# Shaping a nanobody against a gamma-butyrobetaine hydroxylase-like domain

Target sequence: MTKTGIPIPTAIKLHQKSQQLEVTFPGNSYLLPYEYLRVFSPSAEVRGHGNQEMTLIGGKKNVQITDIEAVGRYAIKLTFDDGHDSGLYTWQTLYELGRDYQTNWHQYLKRLEAAGLARSNDTSVKTFHPKHRD

Starting nanobody sequence: QVQLVESGGGLVQAGGSLRLSCAASGSTDDFVFMGWYRQAPGKQRELVATIFTEGSPIYADSVKGRFTISRDNAKNTVYLQMNSLKPEDTAVYYCRHLLFVLGKPKEYWGQGTQVTVSS

The two are predicted to dock like this:
């Protein structure tokens, strides 16, 4: 635990086949899909300045993490294969994303449907995309 | 603490091969990420290949099919097998490990090994 009571992870593991980040906290472990991490990125692009509503982003169903960097003592930066690398994931951010996953994800899917957007990018990129569009 | 030492660089003609080694002193059982980067003069450092605790390695598009990353746990060593080398592969190659130790991410870099590919 930090001085503020924020849990400190005991392990971090990248599951490249299932496209999930595993973050283990004392007493609990979260599996955070790369798509979820991408569309809820704690970056200004997604969260905005003074904006109380997150930017709605679709088309990230098959996004991959290609790099991970340490930032200070309590955060990591994730680089995604779509070029997004501006999100700084603190231990608090990862904990909250894990804790609130079901609520956040259900609301995200509702927002996508209401906006007429999809999770998959409906384009065929055989030489670029590792998986075909779903 | 972990110290990384690269070896295996050198001068080679185009079409040739080299095998880089990154030997780690200290435990790497807690690794999150192990990889190779390279930096040519006047250019930004770029990712070449990565190995994860699970799943297939990831390669830069410019080296796919020519380079192979692997790990020998018994020797605590990560390798980069470089085949069909091209002059544009000329760079200083660095190995990098990211470990997660006692709730802290710890990054370790080697000092680098020069690879020069002549035409």
């Amino acid at each position: 635990m930090t001085k503020t009571g924020i849990p400190i992870p005991t392990a971090i593991k990248l599951h490249q086949k299932s496209q999930q980040l595993e973050v283990t906290f004392p007493g609990n472990s979260y599996l955070l899909p790369y798509e979820y991490l991408r569309v809820f990125s704690p970056s200004a692009e997604v969260r905005g300045h003074g904006n109380q509503e997150m930017t709605l982003i679709g088309g990230k169903k098959n996004v991959q993490i290609t790099d991970i960097e340490a930032v200070g003592r309590y955060a990591i930066k994730l680089t995604f294969d779509d070029g997004h690398d501006s999100g700084l994931y603190t231990w608090q951010t990862l904990y909250e994303l894990g804790r609130d996953y079901q609520t956040n994800w259900h609301q995200y899917l509702k927002r996508l449907e209401a906006a007429g957007l999809a999770r998959s990018n409906d384009t065929s990129v055989k030489t670029f995309h590792p998986k075909h569009r779903d | 603490q972990v110290q990384l030492v690269e070896s295996g660089g050198g001068l080679v003609q185009a079409g040739g091969s080299l095998r880089l080694s990154c030997a780690a002193s200290g435990s790497t059982d807690d690794f999150v990420f192990m990889g190779w980067y390279r930096q040519a003069p006047g250019k930004q450092r770029e990712l070449v290949a990565t190995i994860f605790t699970e799943g297939s390695p990831i390669y830069a598009d410019s080296v796919k099919g020519r380079f192979t990353i692997s790990r020998d746990n018994a020797k605590n060593t990560v390798y980069l097998q470089m085949n069909s080398l091209k002059p544009e592969d000329t760079a200083v190659y660095y190995c990098r490990h990211l470990l997660f130790v006692l709730g802290k991410p710890k990054e370790y870099w080697g000092q680098g090994t020069q690879v020069t590919v002549s035409s």

The target was a gamma-butyrobetaine hydroxylase-like N-terminal domain-containing protein from Pseudomonadota, and the binder was a nanobody (VHH) of 119 residues. All structures and binding outcomes described here were computed, and none was measured. Residues are numbered sequentially along each chain, not by an antibody scheme.

The site comprised two stretches of target strand and loop, I8 to K17 and Q64 to A70, together with R73, I76 and the helical residue W91. In the starting model, the nanobody's first binding loop, CDR1, lay against target I12, D67 and I68. CDR2 met target L14 to Q16, as well as Q64 and T66, while CDR3 reached from D67 across A70 to W91 and the P9 to I12 segment. Y37 of the binder's framework added a hydrogen bond to target D67.

## CDR2 at target L14 and CDR3 at target R73

The change F52S, in CDR2, was predicted to boost binding over the starting design. The phenylalanine had rested on target L14 and Q16, which the serine only grazed. Its neighbours took up those surfaces: binder F33 gained contact with L14, and binder S56 and I58 with Q16, although binder E107 lost its hold on target A70. Removing a bulky ring may have let the surrounding residues settle more comfortably. F52S was carried forward.

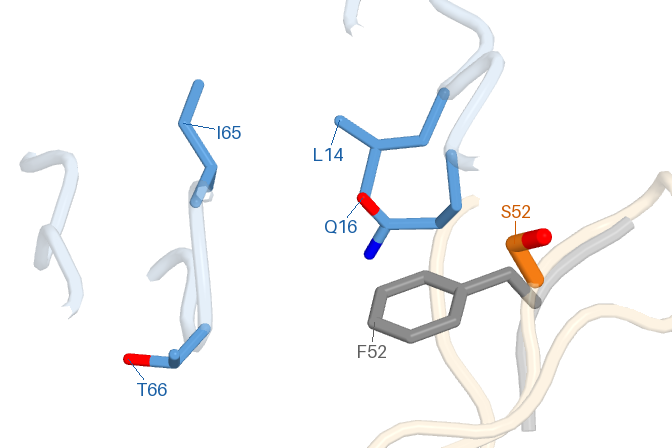
F52S, with the old side chain in gray, the new one in orange and target L14, Q16, I65 and T66 in blue. These views use one predicted model apiece and draw its polar contacts as dashes; some don't hold up in repeat predictions, and the text doesn't count them.

Adding K104R+E107Q in CDR3 gave a design predicted to bind better than F52S alone. Arginine at 104 lay against target R73 just as lysine had, so two positive charges remained close together. At 107, the glutamate had no lasting contact, whereas the glutamine touched target A70 and hydrogen-bonded to its backbone. An amide can donate a hydrogen bond where a carboxylate cannot, and arginines can stack despite their charge, so either change could have helped. Both were kept in the best design so far.

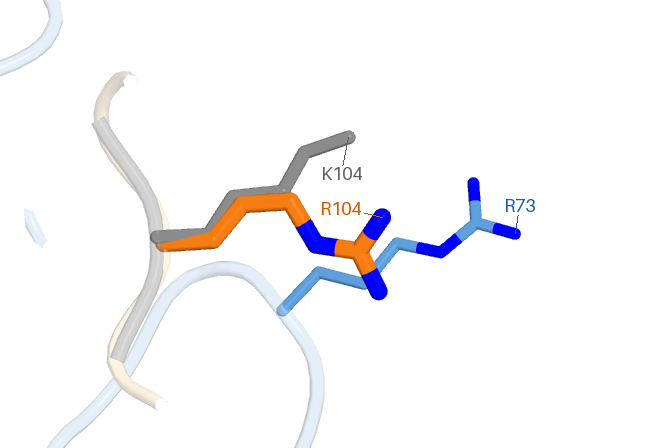
K104R beside target R73.

## CDR1 over target D67 and I68

F33Y was predicted to diminish binding sharply relative to the best design so far. The tyrosine preserved the phenylalanine's contacts with target L14, D67 and I68 and added a hydrogen bond to the backbone of T66, so the contacts alone did not explain the loss. One possibility is that taking the hydroxyl out of water and fitting it into the interface cost more than the bond returned.

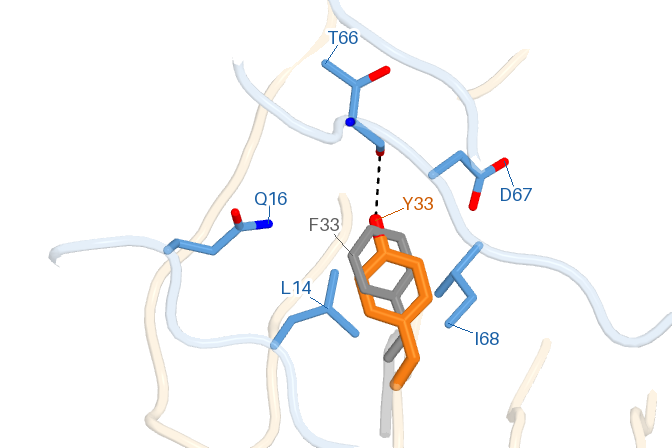
F33Y among target L14, Q16, T66, D67 and I68.

At the same position, F33S left predicted binding about the same. The serine gave up the ring's packing and only brushed target I68. Elsewhere, binder V32, L47 and I58 gained contacts with target I68, T66 and Q16 respectively, while binder E54, P105 and Q107 each lost an interaction. The ring therefore seemed dispensable, perhaps because other residues could compensate. The best design so far retained F33.

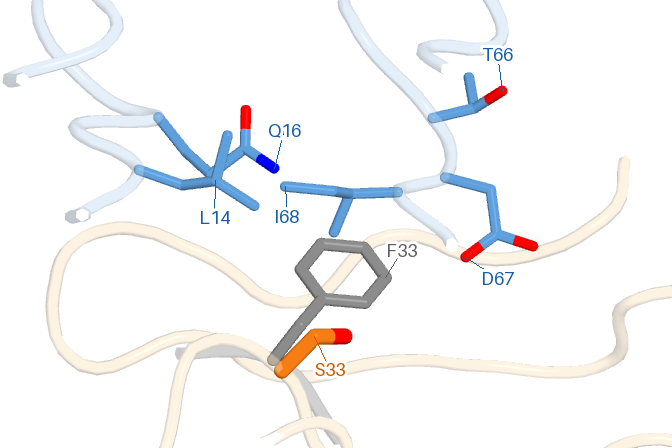
F33S among target L14, Q16, T66, D67 and I68.

## CDR3 near target T10 and W91

With G103W, the nanobody was predicted to bind far worse. The glycine's backbone had formed a hydrogen bond to target W91. The tryptophan lay against target T10 instead, and binder Q107 also lost its packing against A70. Glycine allows backbone angles that are costly for other residues, so a large side chain may have distorted this part of the loop. The change was dropped.

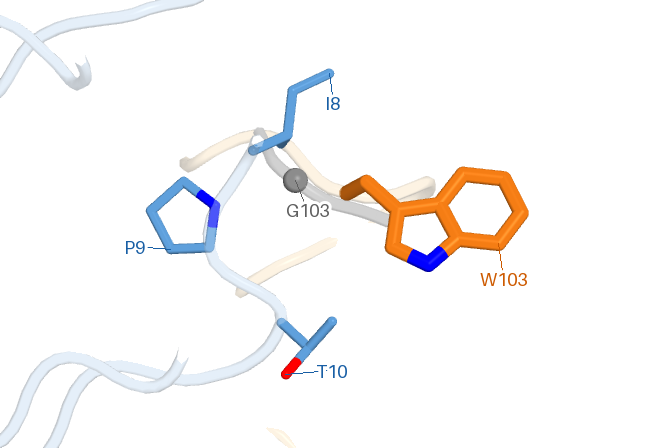
G103W near target I8, P9 and T10.

The pair S52A+F100Y was predicted to diminish binding greatly. Beforehand, binder S52 had made only glancing contact with target L14 and Q16, while F100 had covered target P9, T10, A11, I12 and W91. The new design could not be placed reliably on the target, leaving no contacts to interpret. An added hydroxyl might fit poorly where F100 was so extensively packed, but neither change was tested alone, and neither was kept.

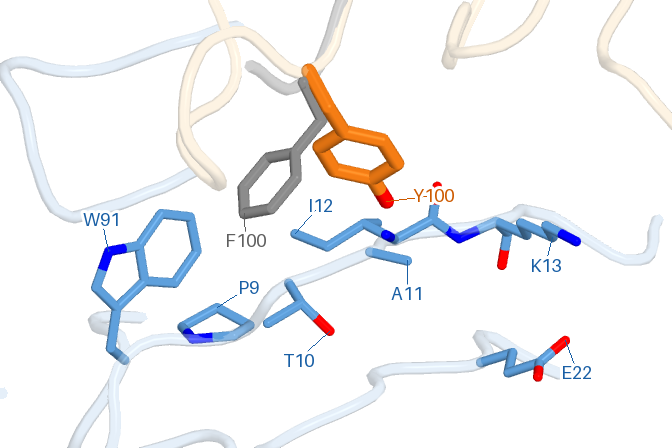
F100Y laid onto the earlier design's pose, with target P9 to K13, E22 and W91.

## CDR2 along target H15, Q16 and K17

Reversing a charge with E54R produced a design predicted to bind much worse. In the best design so far, the glutamate lay against target H15 and hydrogen-bonded to the backbone of Q16 and K17. The arginine kept the H15 contact but lost those bonds. Binder S56 also came away from Q16, while S52 gained packing against L14. A carboxylate can accept hydrogen bonds from backbone amides and probably suited the neighbourhood of target K17 better than a positive side chain did. E54 stayed.

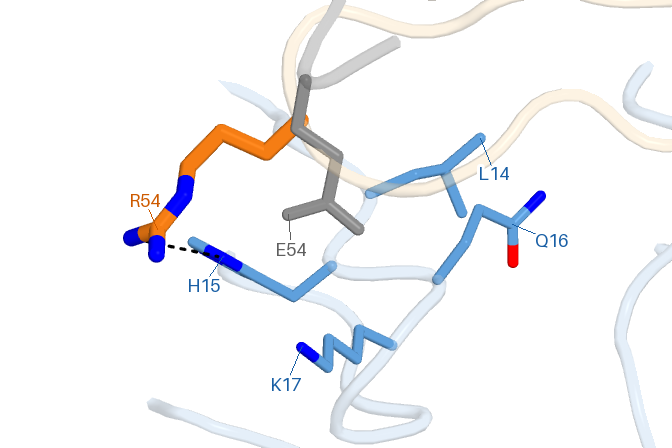
E54R alongside target L14, H15, Q16 and K17.

The I58M design was predicted to bind worse and was set aside. Isoleucine had rested on target Q64 and T66, whereas methionine kept Q64 and exchanged T66 for Q16. The longer, more flexible side chain may have been costlier to hold in place, with too little gained from its new contact.

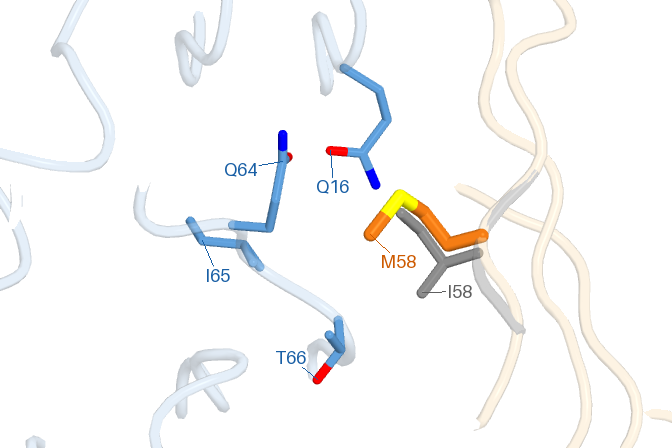
I58M with target Q16, Q64, I65 and T66.

S56K was predicted to diminish binding. The small serine had fitted against target Q16, but the lysine only skimmed Q16 and K17. Like E54R, this change brought a long, positive side chain near target K17, so size, repulsion or both may have been responsible. S56 was retained.

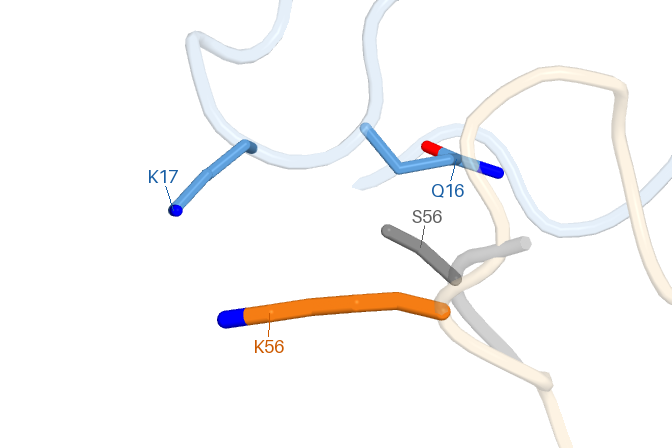
S56K next to target Q16 and K17.

## CDR3 from target D67 to A70 and W91

P105L was predicted to boost binding over the best design so far. The proline had touched target A70, I76 and W91. The leucine touched only A70 and W91, and binder F100 lost its own contact with W91, so added contacts could not account for the gain. Leucine may have fitted this nonpolar surface more closely, or removing the proline ring may have relaxed the loop. P105L joined F52S+K104R+E107Q as the basis for further designs.

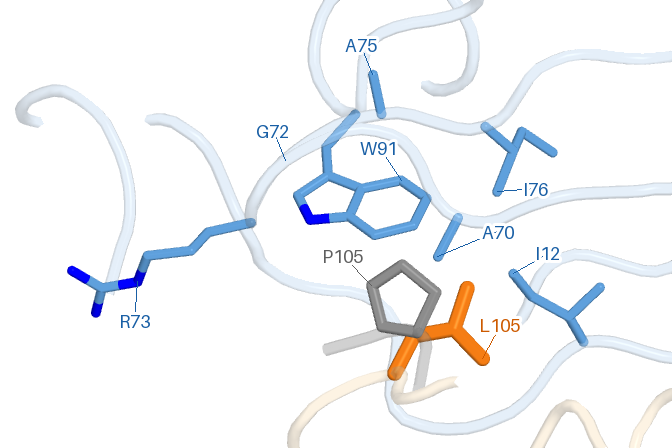
P105L amid target I12, A70, G72, R73, A75, I76 and W91.

A design carrying R96H was predicted to bind far worse. The arginine had formed a salt bridge with target D67 and a hydrogen bond to the backbone of I68. With histidine, no dependable model of the complex emerged. Histidine is shorter and mostly uncharged at neutral pH, so it probably could not replace these interactions. Because this was a single change, it pointed to R96 as an anchor, and the arginine was kept.

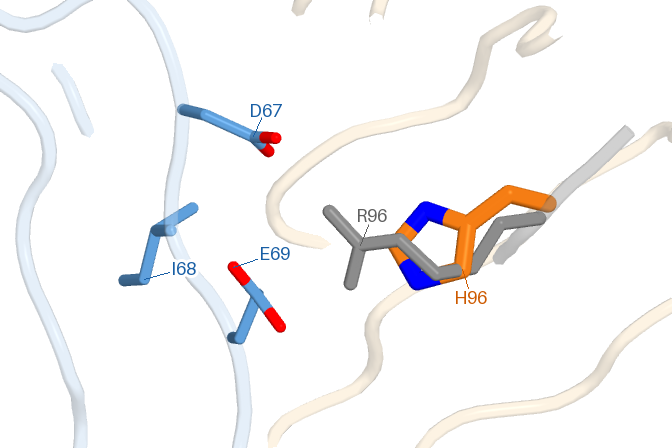
R96H laid onto the earlier design's pose, with target D67, I68 and E69.

Together, S52Q+L105G were predicted to diminish binding severely. Binder S52 had lightly touched target L14 and Q16, and L105 had sat against A70 and W91, but the new design's position on the target was too uncertain to assign contacts. Glutamine restored bulk where a smaller residue had helped, while glycine removed a nonpolar side chain and could have loosened CDR3. Either or both might have caused the loss, and the pair was discarded.

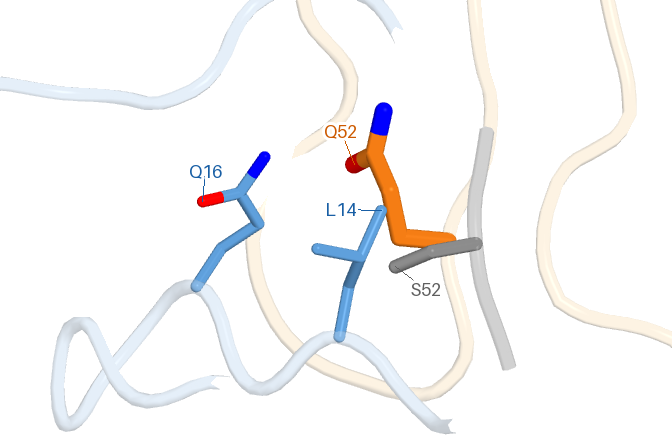
S52Q beside target L14 and Q16.

Q107S made little difference to predicted binding. The glutamine's hydrogen bond to the backbone of target A70 disappeared, and the serine found no stable partner. Binder L98 and L105 lost contact with A70 and W91 respectively, while binder V32 gained contact with L14. The hydrogen bond thus appeared inessential in this design, a reason for caution in crediting it with the earlier gain from K104R+E107Q. Q107 remained.

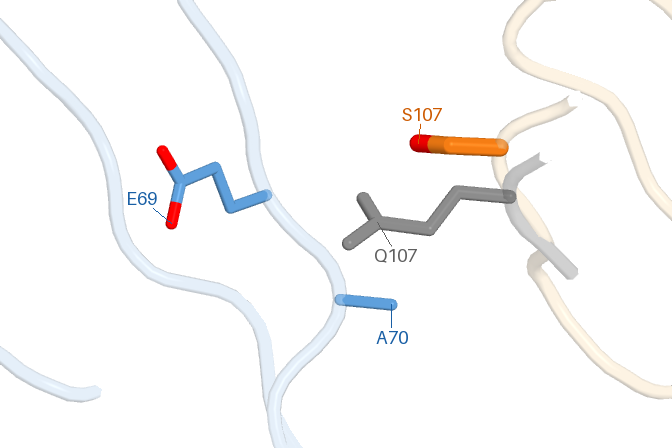
Q107S near target E69 and A70.

## CDR1 and CDR2 between target L14 and T66

F33Y, now made in the design containing L105, was predicted to diminish binding. The phenylalanine had lain against target L14, T66, D67 and I68. The tyrosine kept L14, D67 and I68 but replaced the packing against T66 with a hydrogen bond to its backbone. Since tyrosine fared worse in both backgrounds while serine had been tolerated, the likely difficulty was accommodating a hydroxyl at the far end of the ring. F33 was kept.

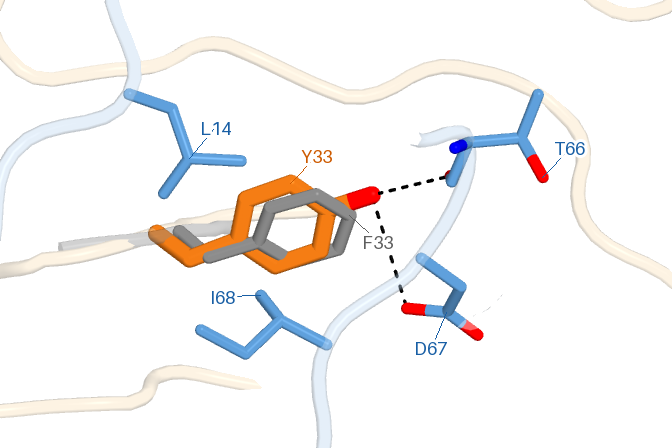
F33Y with target L14, T66, D67 and I68.

The E54D+I58N design was predicted to bind about as well as the best design so far. In that design, E54 touched and hydrogen-bonded to target H15. The aspartate lay against H15 and Q16 and bonded to the backbone of Q16 and K17. At 58, the isoleucine's packing against target Q64 and T66 dwindled to a faint contact between asparagine and T66, while binder T53 gained contact with target K13. The changes may each have been neutral or may have offset one another, and neither was adopted.

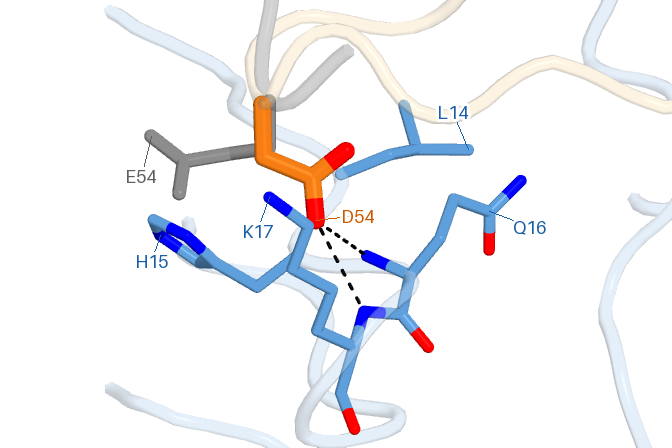
E54D alongside target L14, H15, Q16 and K17.

## The whole interface

The best design overall carried F52S+K104R+P105L+E107Q. It was predicted to bind far better than the starting nanobody, and its interface was modelled with confidence.

Final nanobody sequence: QVQLVESGGGLVQAGGSLRLSCAASGSTDDFVFMGWYRQAPGKQRELVATISTEGSPIYADSVKGRFTISRDNAKNTVYLQMNSLKPEDTAVYYCRHLLFVLGRLKQYWGQGTQVTVSS

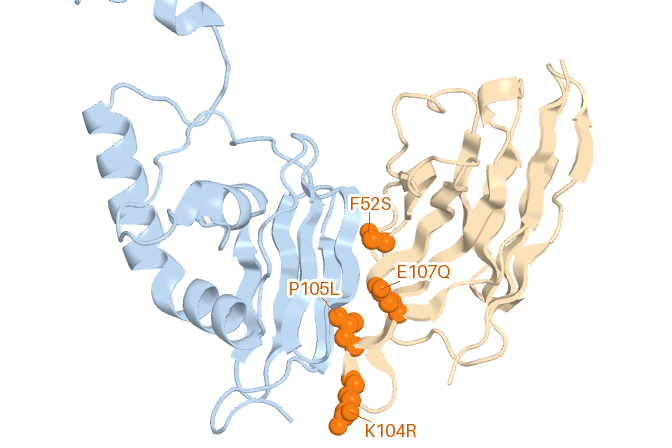
The final complex, with the target in pale blue, the binder in pale orange and the side chains that differ from the start as orange spheres.

The predictions favored a binder anchored at target D67 and I68. Binder R96 supplied a long, positive side chain for the salt bridge and backbone hydrogen bond, supported by Y37 and L47 at D67 and by L98 at I68 and A70. Nonpolar side chains covered the flanks, with binder F100 over target P9 to I12, V32 on I12, and F33 between L14 and the T66 to I68 strand. Against target A70 and W91, leucine was preferred to proline at binder position 105. R104 and Q107 were favored as a pair, although serine served about equally at 107.

In CDR2, the predictions favored small serines at 52 and 56, an acidic residue at 54 facing target H15 to K17, and isoleucine over methionine at 58. They argued against long, positive side chains at 54 and 56, tyrosine at 33, histidine at 96 and tryptophan in place of G103. S52A+F100Y and S52Q+L105G were also disfavored, though only as pairs.